User: Which surface of the late competence development protein does this nanobody cover?

Target: MIKNYMEVIVDDLFPTIIDEYMDICKCDKCIDDIKAIALNNLEPIYVVSEKGNMYAKSNELNVQFRTDVIKELTEAIEIVSQNPRH

Starting binder: QLQLVESGGGLVQAGGSMRLSCAASGSISRSLMGWHRQAPGKQRELVAAIFGKLPLYDDSVKGRFTISRDNTKNTVYLQMNSLKVEDTAVYYCARFGLFRSGSIDYWGQGTQVTVSS

The predicted pose of the binder on its target:
């Protein structure tokens, strides 16, 4: 089964990142919009899911890679929080 | 505009410890903050970053360095333990740029860290 590894990284980081925003809407639709915007601005990493744990582990060590994901998440949060579609 | 001022650098023996501070002239809440270093003849490299309470580290310093922040003082810290001669560099505090930029939008002036054997 093919999977976009970037979704795994976004899902892993999201709870910690969103907790810094106290006064924004966190409904399912806003969260989906945030993740969608962030993922569309990140390069996908398609992998075969049988190797998913091994692949995710090797990418967790790259500090620049993780900072890039955090930047796109924060940008997406700022966009959605100013213009929620609910 | 934001000003970043580093302090705490100096001379230390290998195996020793040192704490760097970066005072910001304004709020750093919701900012991705980082420490970079530049050794002589080398390019500036990201050492650690922090967003909220989430720290991130380069492998070369993981387990030895700790990044932290105090939002009430608008200050970021870098605690450096088990220092090695190869940690010798100018250390720069930085705020990452927003909106699809991989660049830094503010740099501090840098503080020298020298680790002697």
């Amino acid at each position: 089964m093919i999977k976009n590894y970037m979704e795994v990284i976004v899902d892993d980081l999201f709870p910690t990142i969103i907790d810094e925003y106290m006064d924004i809407c966190k409904c399912d639709k806003c969260i989906d919009d945030i993740k969608a915007i962030a993922l569309n601005n990140l390069e996908p990493i398609y992998v075969v899911s049988e190797k998913g744990n091994m692949y995710a582990k090797s990418n967790e060590l790259n500090v620049q890679f993780r900072t890039d994901v955090i930047k796109e998440l924060t940008e997406a949060i700022e966009i959605v929080s100013q213009n929620p579609r609910h | 505009q934001l000003q970043l001022v580093e302090s705490g650098g100096g001379l230390v023996q290998a195996g020793g410890s040192m704490r760097l501070s970066c005072a910001a002239s304004g709020s750093i809440s919701r900012s991705l903050m980082g420490w970079h270093r530049q050794a002589p003849g080398k390019q500036r490299e990201l050492v650690a970053a922090i967003f909220g309470k989430l720290p991130l580290y380069d492998d070369s310093v993981k387990g030895r360095f700790t990044i932290s922040r105090d939002n009430t003082k608008n200050t970021v810290y870098l605690q450096m333990n088990s220092l090695k001669v190869e940690d010798t560099a100018v250390y720069y505090c930085a705020r990452f740029g927003l909106f699809r930029s991989g660049s830094i939008d503010y740099w501090g002036q840098g503080t020298q860290v020298t680790v002697s054997s």

Advisor: It covers a mostly helical face, where the target's nonpolar Ile17, Val63 and Ile70 lie among the charged Glu20, Arg66 and Lys71. Every structure and outcome here is computed, not measured. Numbering is sequential along each chain and follows no antibody scheme. Edits are always in the binder, and each variant is compared with the parent sequence, the best design so far.

User: Glycine 52 in CDR2 grazes target Glu20, and glycine 97 in CDR3 makes a backbone hydrogen bond to Lys71. Would glycine 52 to alanine with glycine 97 to valine be a step backward?

Advisor: Yes, predicted binding worsens. No reliable pose emerges; either site may lack room for a side chain.

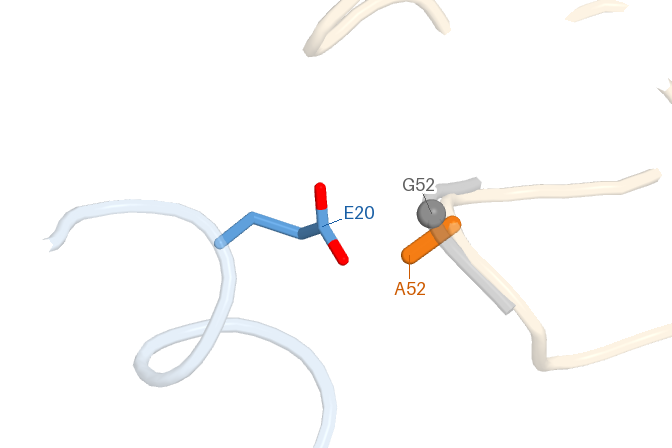
Glycine 52 to alanine beside target Glu20, with the old residue gray, the new orange and the target blue. Dashes in these pictures mark polar contacts in a single prediction; only those that persist from model to model count as bonds in the text.

User: Tag glycine 52 to histidine, at that same spot near Glu20: better, worse or tie?

Advisor: Far worse, by prediction. The binder's placement is uncertain, and this turn may need glycine's smallness or flexibility.

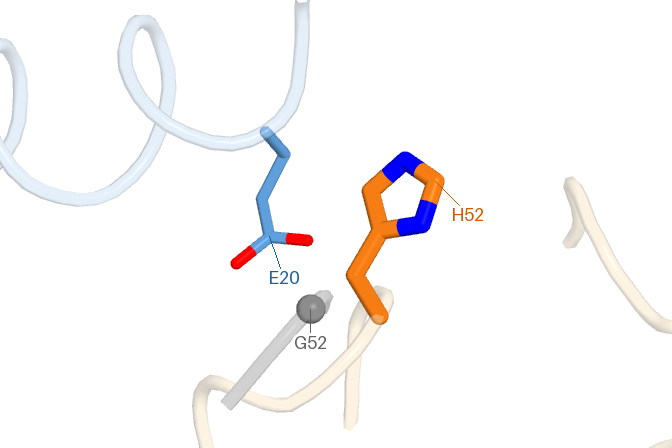
Glycine 52 to histidine beside target Glu20.

User: Leucine 56 in CDR2 rests against target Arg66, Thr67 and Ile70. Does the leucine 56 to valine variant hold on more tightly?

Advisor: Seemingly yes, in the model, and it becomes the parent sequence. Valine meets target Val63 and Arg66, while binder Ala49 gains contact with Thr67 and binder Leu54 with Ile17. The shorter side chain may let its neighbours settle closer.

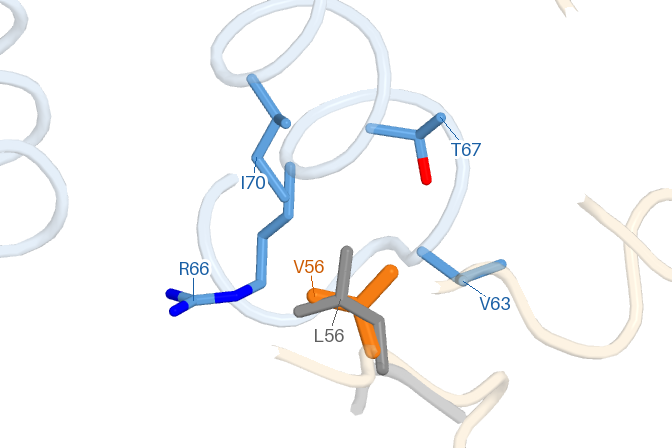
Leucine 56 to valine among target Val63, Arg66, Thr67 and Ile70.

User: Aspartate 58 in CDR2 contacts target Val63; leucine 98 in CDR3 brushes Thr74 and Glu75. Is complex formation favoured by aspartate 58 to threonine with leucine 98 to aspartate?

Advisor: It is predicted to be disfavoured. Thr58 only skims Val63, Asp98 skims Lys71 and Glu75, and binder Leu46 and Ala49 lose target Thr67. An acid near Glu75 may be repelled, though either edit could be responsible.

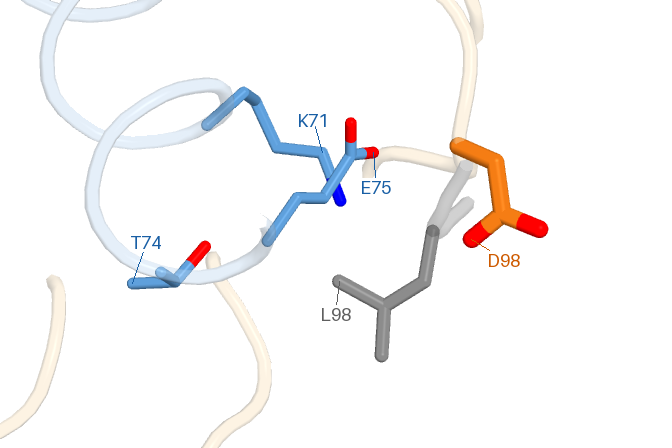
Leucine 98 to aspartate near target Lys71, Thr74 and Glu75.

User: Serine 103 in CDR3 just reaches target Lys71. Does serine 103 to isoleucine improve binding, or is it a liability?

Advisor: Neither; it's modelled as neutral, so the parent sequence stays. Isoleucine also only grazes Lys71, suggesting a peripheral position.

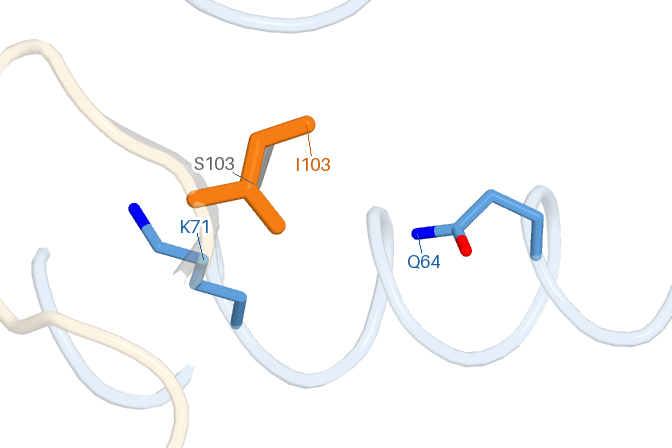
Serine 103 to isoleucine near target Gln64 and Lys71.

User: Leucine 32 in CDR1 sits against target Thr67, Ile70 and Lys71. Does the leucine 32 to tyrosine variant bind more tightly than the parent sequence?

Advisor: No, far less tightly, by prediction. It has no dependable pose, perhaps because the ring overfills a snug site.

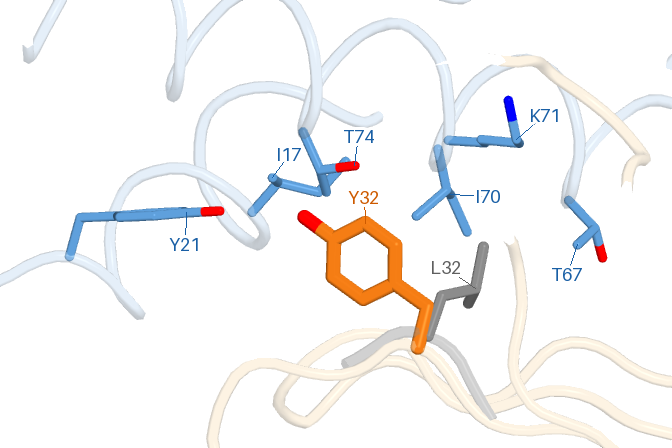
Leucine 32 to tyrosine, overlaid on the earlier pose, near target Thr67, Ile70 and Lys71.

User: Arginine 30 in CDR1 contacts target Tyr21 and forms a salt bridge with Asp23; tyrosine 57 in CDR2 brushes Leu61 and Val63. Would arginine 30 to isoleucine with tyrosine 57 to glutamate be a step backward?

Advisor: No, a predicted step forward, and both edits join the parent sequence. Ile30 keeps Tyr21 without the salt bridge, and Glu57 makes a backbone hydrogen bond to target Arg66. Either nonpolar packing or the new bond could explain the gain.

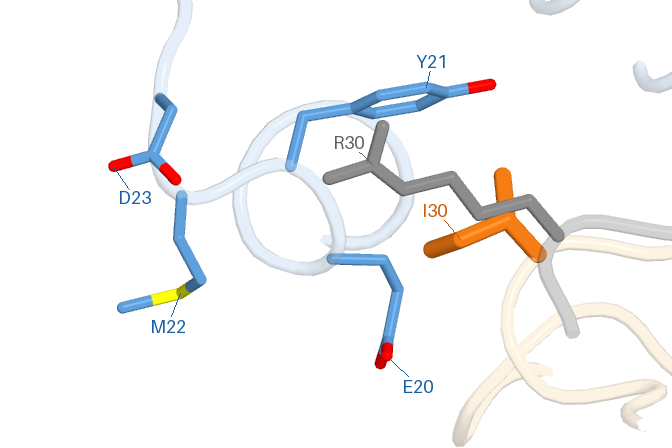
Arginine 30 to isoleucine near target Tyr21 and Asp23.

User: Alanine 49 in CDR2 lies against target Thr67. Is alanine 49 to histidine better, worse or a tie?

Advisor: Far worse, as computed. No convincing complex emerges; a ring probably cannot fit where the methyl group sits.

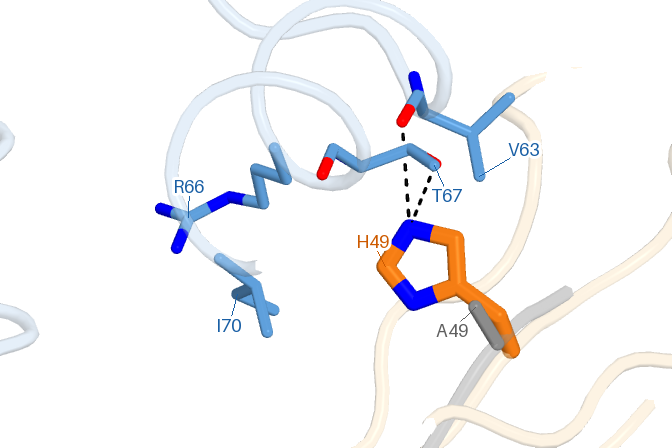
Alanine 49 to histidine near target Val63, Thr67 and Ile70.

User: Arginine 100 in CDR3 has a backbone hydrogen bond to target Lys71. Does arginine 100 to histidine tighten the hold?

Advisor: Seemingly not; the predicted grip stays similar, and the parent sequence stands. Histidine only brushes Lys71 and Glu75, and binder Ile30 loses target Tyr21. The contacts don't explain why this costs so little.

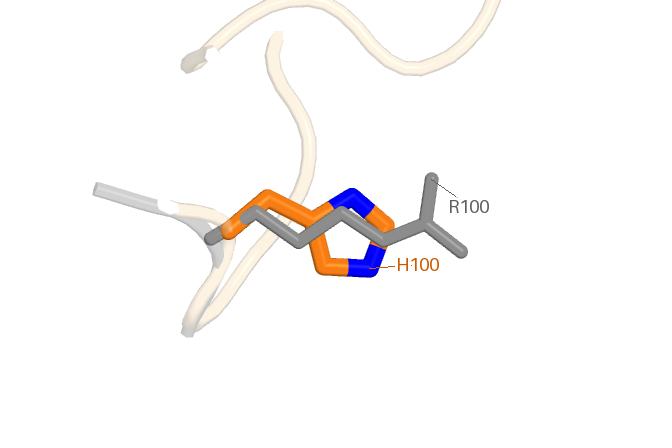
Arginine 100 to histidine, with no target residue close enough to draw.

User: Leucine 54 in CDR2 nestles among target Leu13, Thr16, Ile17 and Ile70. Does leucine 54 to aspartate favour or disfavour complex formation?

Advisor: It strongly disfavours it in the model. The pose is unresolved, plausibly because burying a charge in this greasy patch is costly.

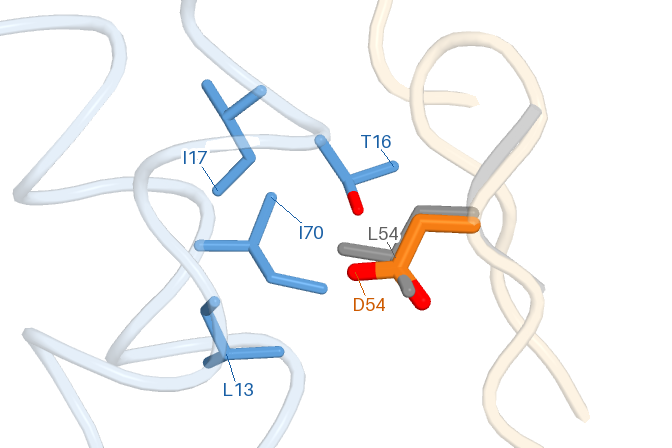
Leucine 54 to aspartate, overlaid on the earlier pose, among target Leu13, Thr16, Ile17 and Ile70.

User: Isoleucine 30 contacts target Tyr21. Phenylalanine 99 in CDR3 covers Glu75, Glu78 and Ile79, with a backbone hydrogen bond to Glu75. Is isoleucine 30 to valine with phenylalanine 99 to valine an improvement or a liability?

Advisor: A large predicted liability. Val30 merely grazes target Glu20, Val99 grazes Lys71 and Glu75, and binder Leu98 loses Glu75. Both valines may be too short, but their effects cannot be separated.

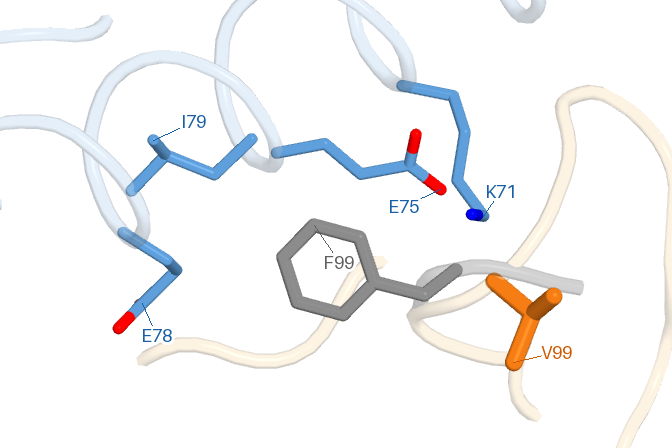
Phenylalanine 99 to valine near target Glu75, Glu78 and Ile79.

User: Valine 56 touches target Val63, and glycine 97 has its backbone bond to Lys71. Does valine 56 to tryptophan with glycine 97 to tryptophan give tighter binding than the parent sequence?

Advisor: No, much weaker binding is expected. The binder cannot be placed reliably; either bulky ring could crowd the helix.

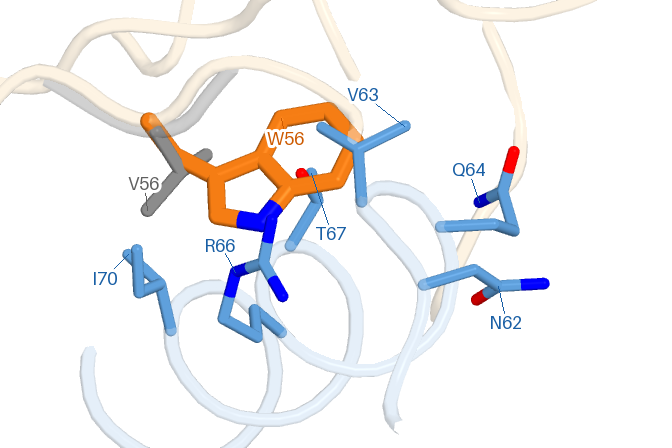
Valine 56 to tryptophan, overlaid on the earlier pose, near target Val63, Arg66 and Thr67.

User: Phenylalanine 51 in CDR2 sits among target Ile17, Glu20, Tyr21, Ile70 and Thr74; glutamate 57 has its backbone bond to Arg66. Would phenylalanine 51 to tyrosine with glutamate 57 to aspartate be a step backward?

Advisor: Yes, predicted binding worsens sharply. No clear pose remains. A buried hydroxyl may be the trouble, but the shorter acid could contribute.

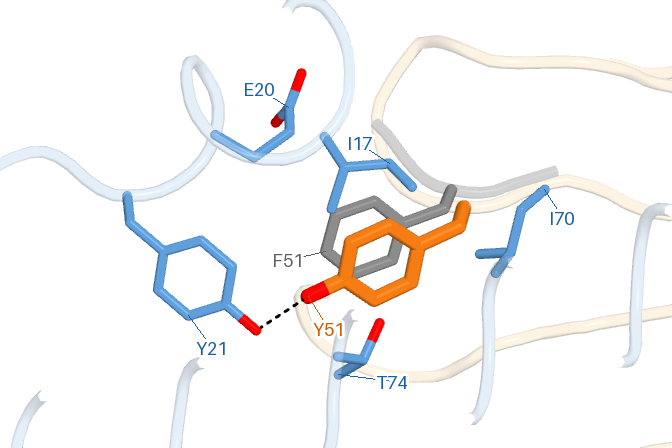
Phenylalanine 51 to tyrosine among target Ile17, Tyr21 and Ile70.

User: Isoleucine 30 leans on target Tyr21, and aspartate 58 on Val63. Tag isoleucine 30 to leucine with aspartate 58 to phenylalanine: better, worse or tie?

Advisor: Worse, as modelled. Leu30 reaches both Glu20 and Tyr21, and Phe58 still meets Val63, so the contacts leave the loss unexplained.

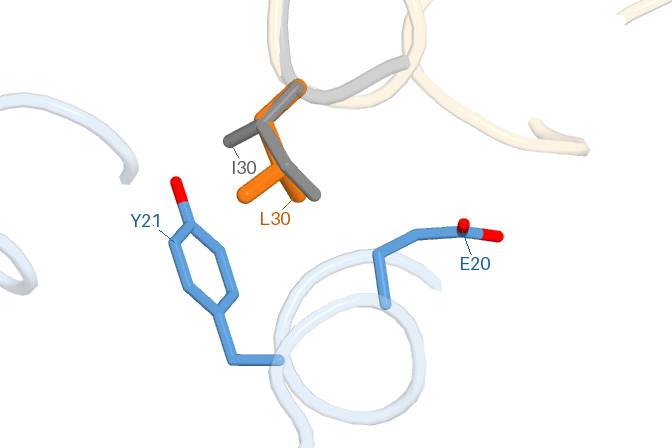
Isoleucine 30 to leucine beside target Glu20 and Tyr21.

User: Leucine 54 fills the patch around target Ile17 and Ile70, while phenylalanine 99 covers Glu75, Glu78 and Ile79. Does leucine 54 to glutamine with phenylalanine 99 to arginine give a firmer hold?

Advisor: Seemingly not; the computed grip loosens. Gln54 hydrogen-bonds to target Thr16 but loses Ile70, and Arg99 keeps only the backbone bond to Glu75. Binder Leu32 and Leu98 lose Ile70 and Glu75 respectively. Lost packing probably outweighs the new bond.

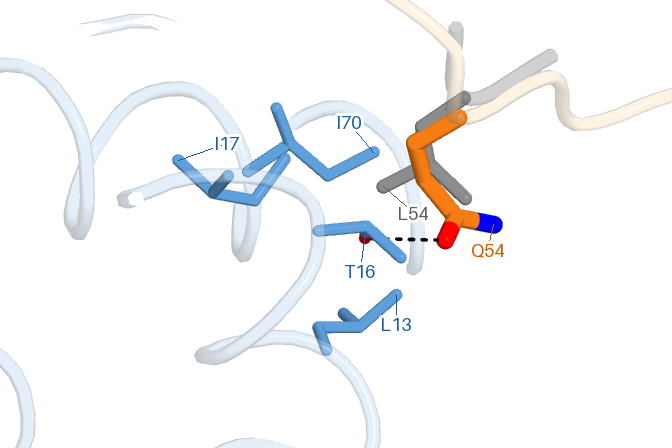
Leucine 54 to glutamine among target Leu13, Thr16, Ile17 and Ile70.

User: Is complex formation favoured by aspartate 58 to phenylalanine alone, at the contact with target Val63?

Advisor: Strongly disfavoured, by prediction. There is no trustworthy pose, suggesting that added bulk or lost charge hurts here. This edit probably also explains the loss when paired with Leu30.

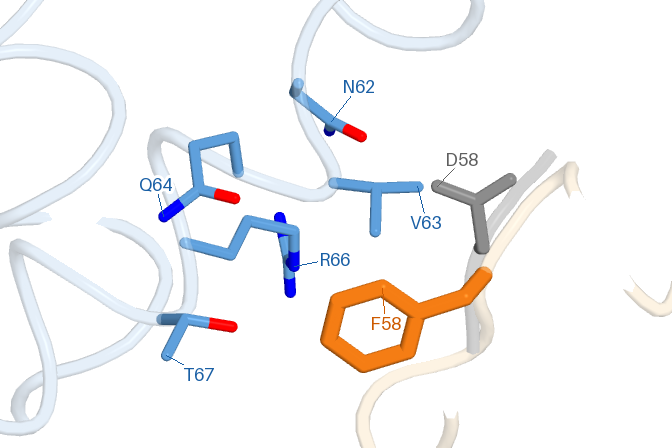
Aspartate 58 to phenylalanine near target Val63, Gln64 and Arg66.

User: Back at the contact with target Thr67, does alanine 49 to leucine improve binding, or is it a liability?

Advisor: It's a severe liability in the model. As with histidine, no settled pose appears, which points to size as the problem.

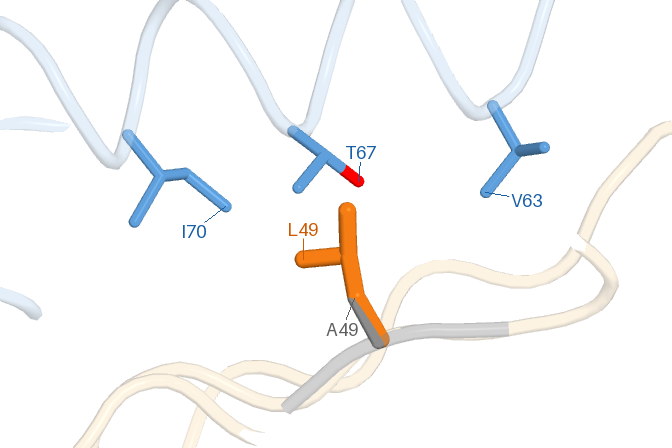
Alanine 49 to leucine, overlaid on the earlier pose, near target Val63, Thr67 and Ile70.

User: Isoleucine 30 touches target Tyr21, and arginine 100 has its backbone bond to Lys71. Does isoleucine 30 to leucine with arginine 100 to histidine bind more tightly than the parent sequence?

Advisor: Yes, more tightly by prediction, and both edits are kept. Leu30 spans target Glu20 and Tyr21, while His100 makes no lasting contact. Since the histidine alone is neutral, leucine's broader contact likely supplies the gain.

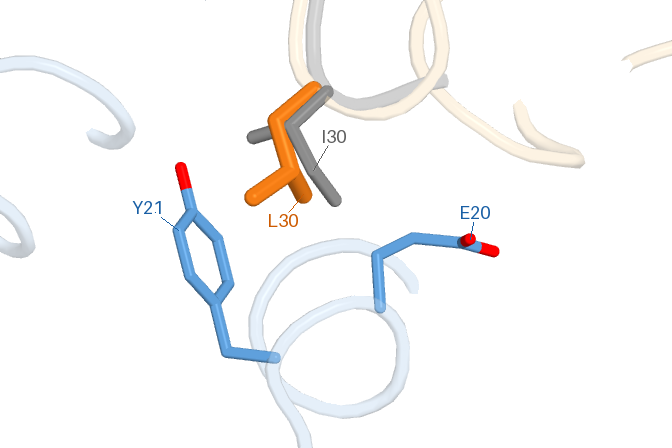
Isoleucine 30 to leucine against target Glu20 and Tyr21.

User: Phenylalanine 51 occupies its site around target Ile17, Tyr21 and Ile70, and leucine 98 now rests on Glu75 and Glu78. Would phenylalanine 51 to aspartate with leucine 98 to asparagine be a step backward?

Advisor: Yes, predicted binding worsens greatly. No credible pose emerges. Both edits remove nonpolar surface, and aspartate may be repelled by target Glu20, but neither edit is isolated.

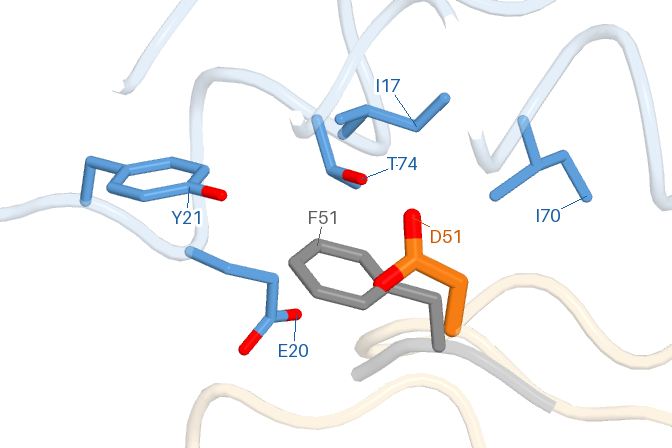
Phenylalanine 51 to aspartate, overlaid on the earlier pose, among target Ile17, Glu20, Tyr21 and Ile70.

User: Which design is best overall?

Advisor: The one combining arginine 30 to leucine, leucine 56 to valine, tyrosine 57 to glutamate and arginine 100 to histidine. It is predicted to bind far better than the start, with moderate confidence in its interface.

Final binder: QLQLVESGGGLVQAGGSMRLSCAASGSISLSLMGWHRQAPGKQRELVAAIFGKLPVEDDSVKGRFTISRDNTKNTVYLQMNSLKVEDTAVYYCARFGLFHSGSIDYWGQGTQVTVSS

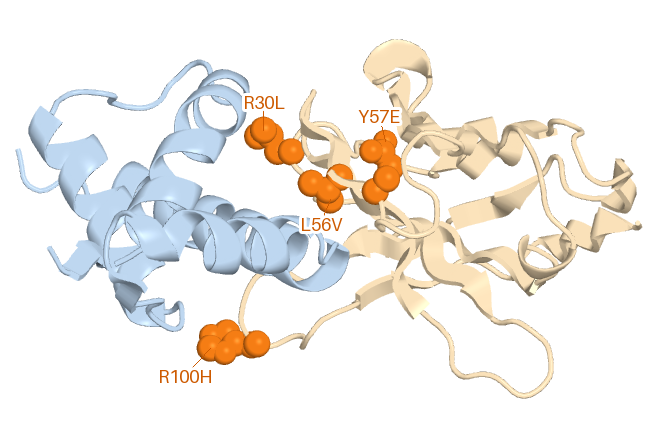
The final complex, with the target pale blue, the binder pale orange and side chains that differ from the start as orange spheres.

User: What does this target want from a binder?

Advisor: The predictions favour closely fitted nonpolar side chains against its helices. Binder Leu32, Phe51 and Leu54 surround target Ile70. Binder Leu30 covers target Glu20 and Tyr21, while binder Leu98 and Phe99 cover the stretch from Glu75 to Ile79. Backbone hydrogen bonds link binder Gly97 to target Lys71 and binder Phe99 to target Glu75.

Nearby, they favour compact binder residues: Ala49, Gly52, Val56, Asp58 and probably Gly97, which is changed only alongside other edits. Positions 100 and 103 appear tolerant. The things to avoid are extra bulk at 32, 49, 52 and 58, an acid at 54 and, on the less certain evidence of paired edits, replacing the phenylalanines at 51 and 99.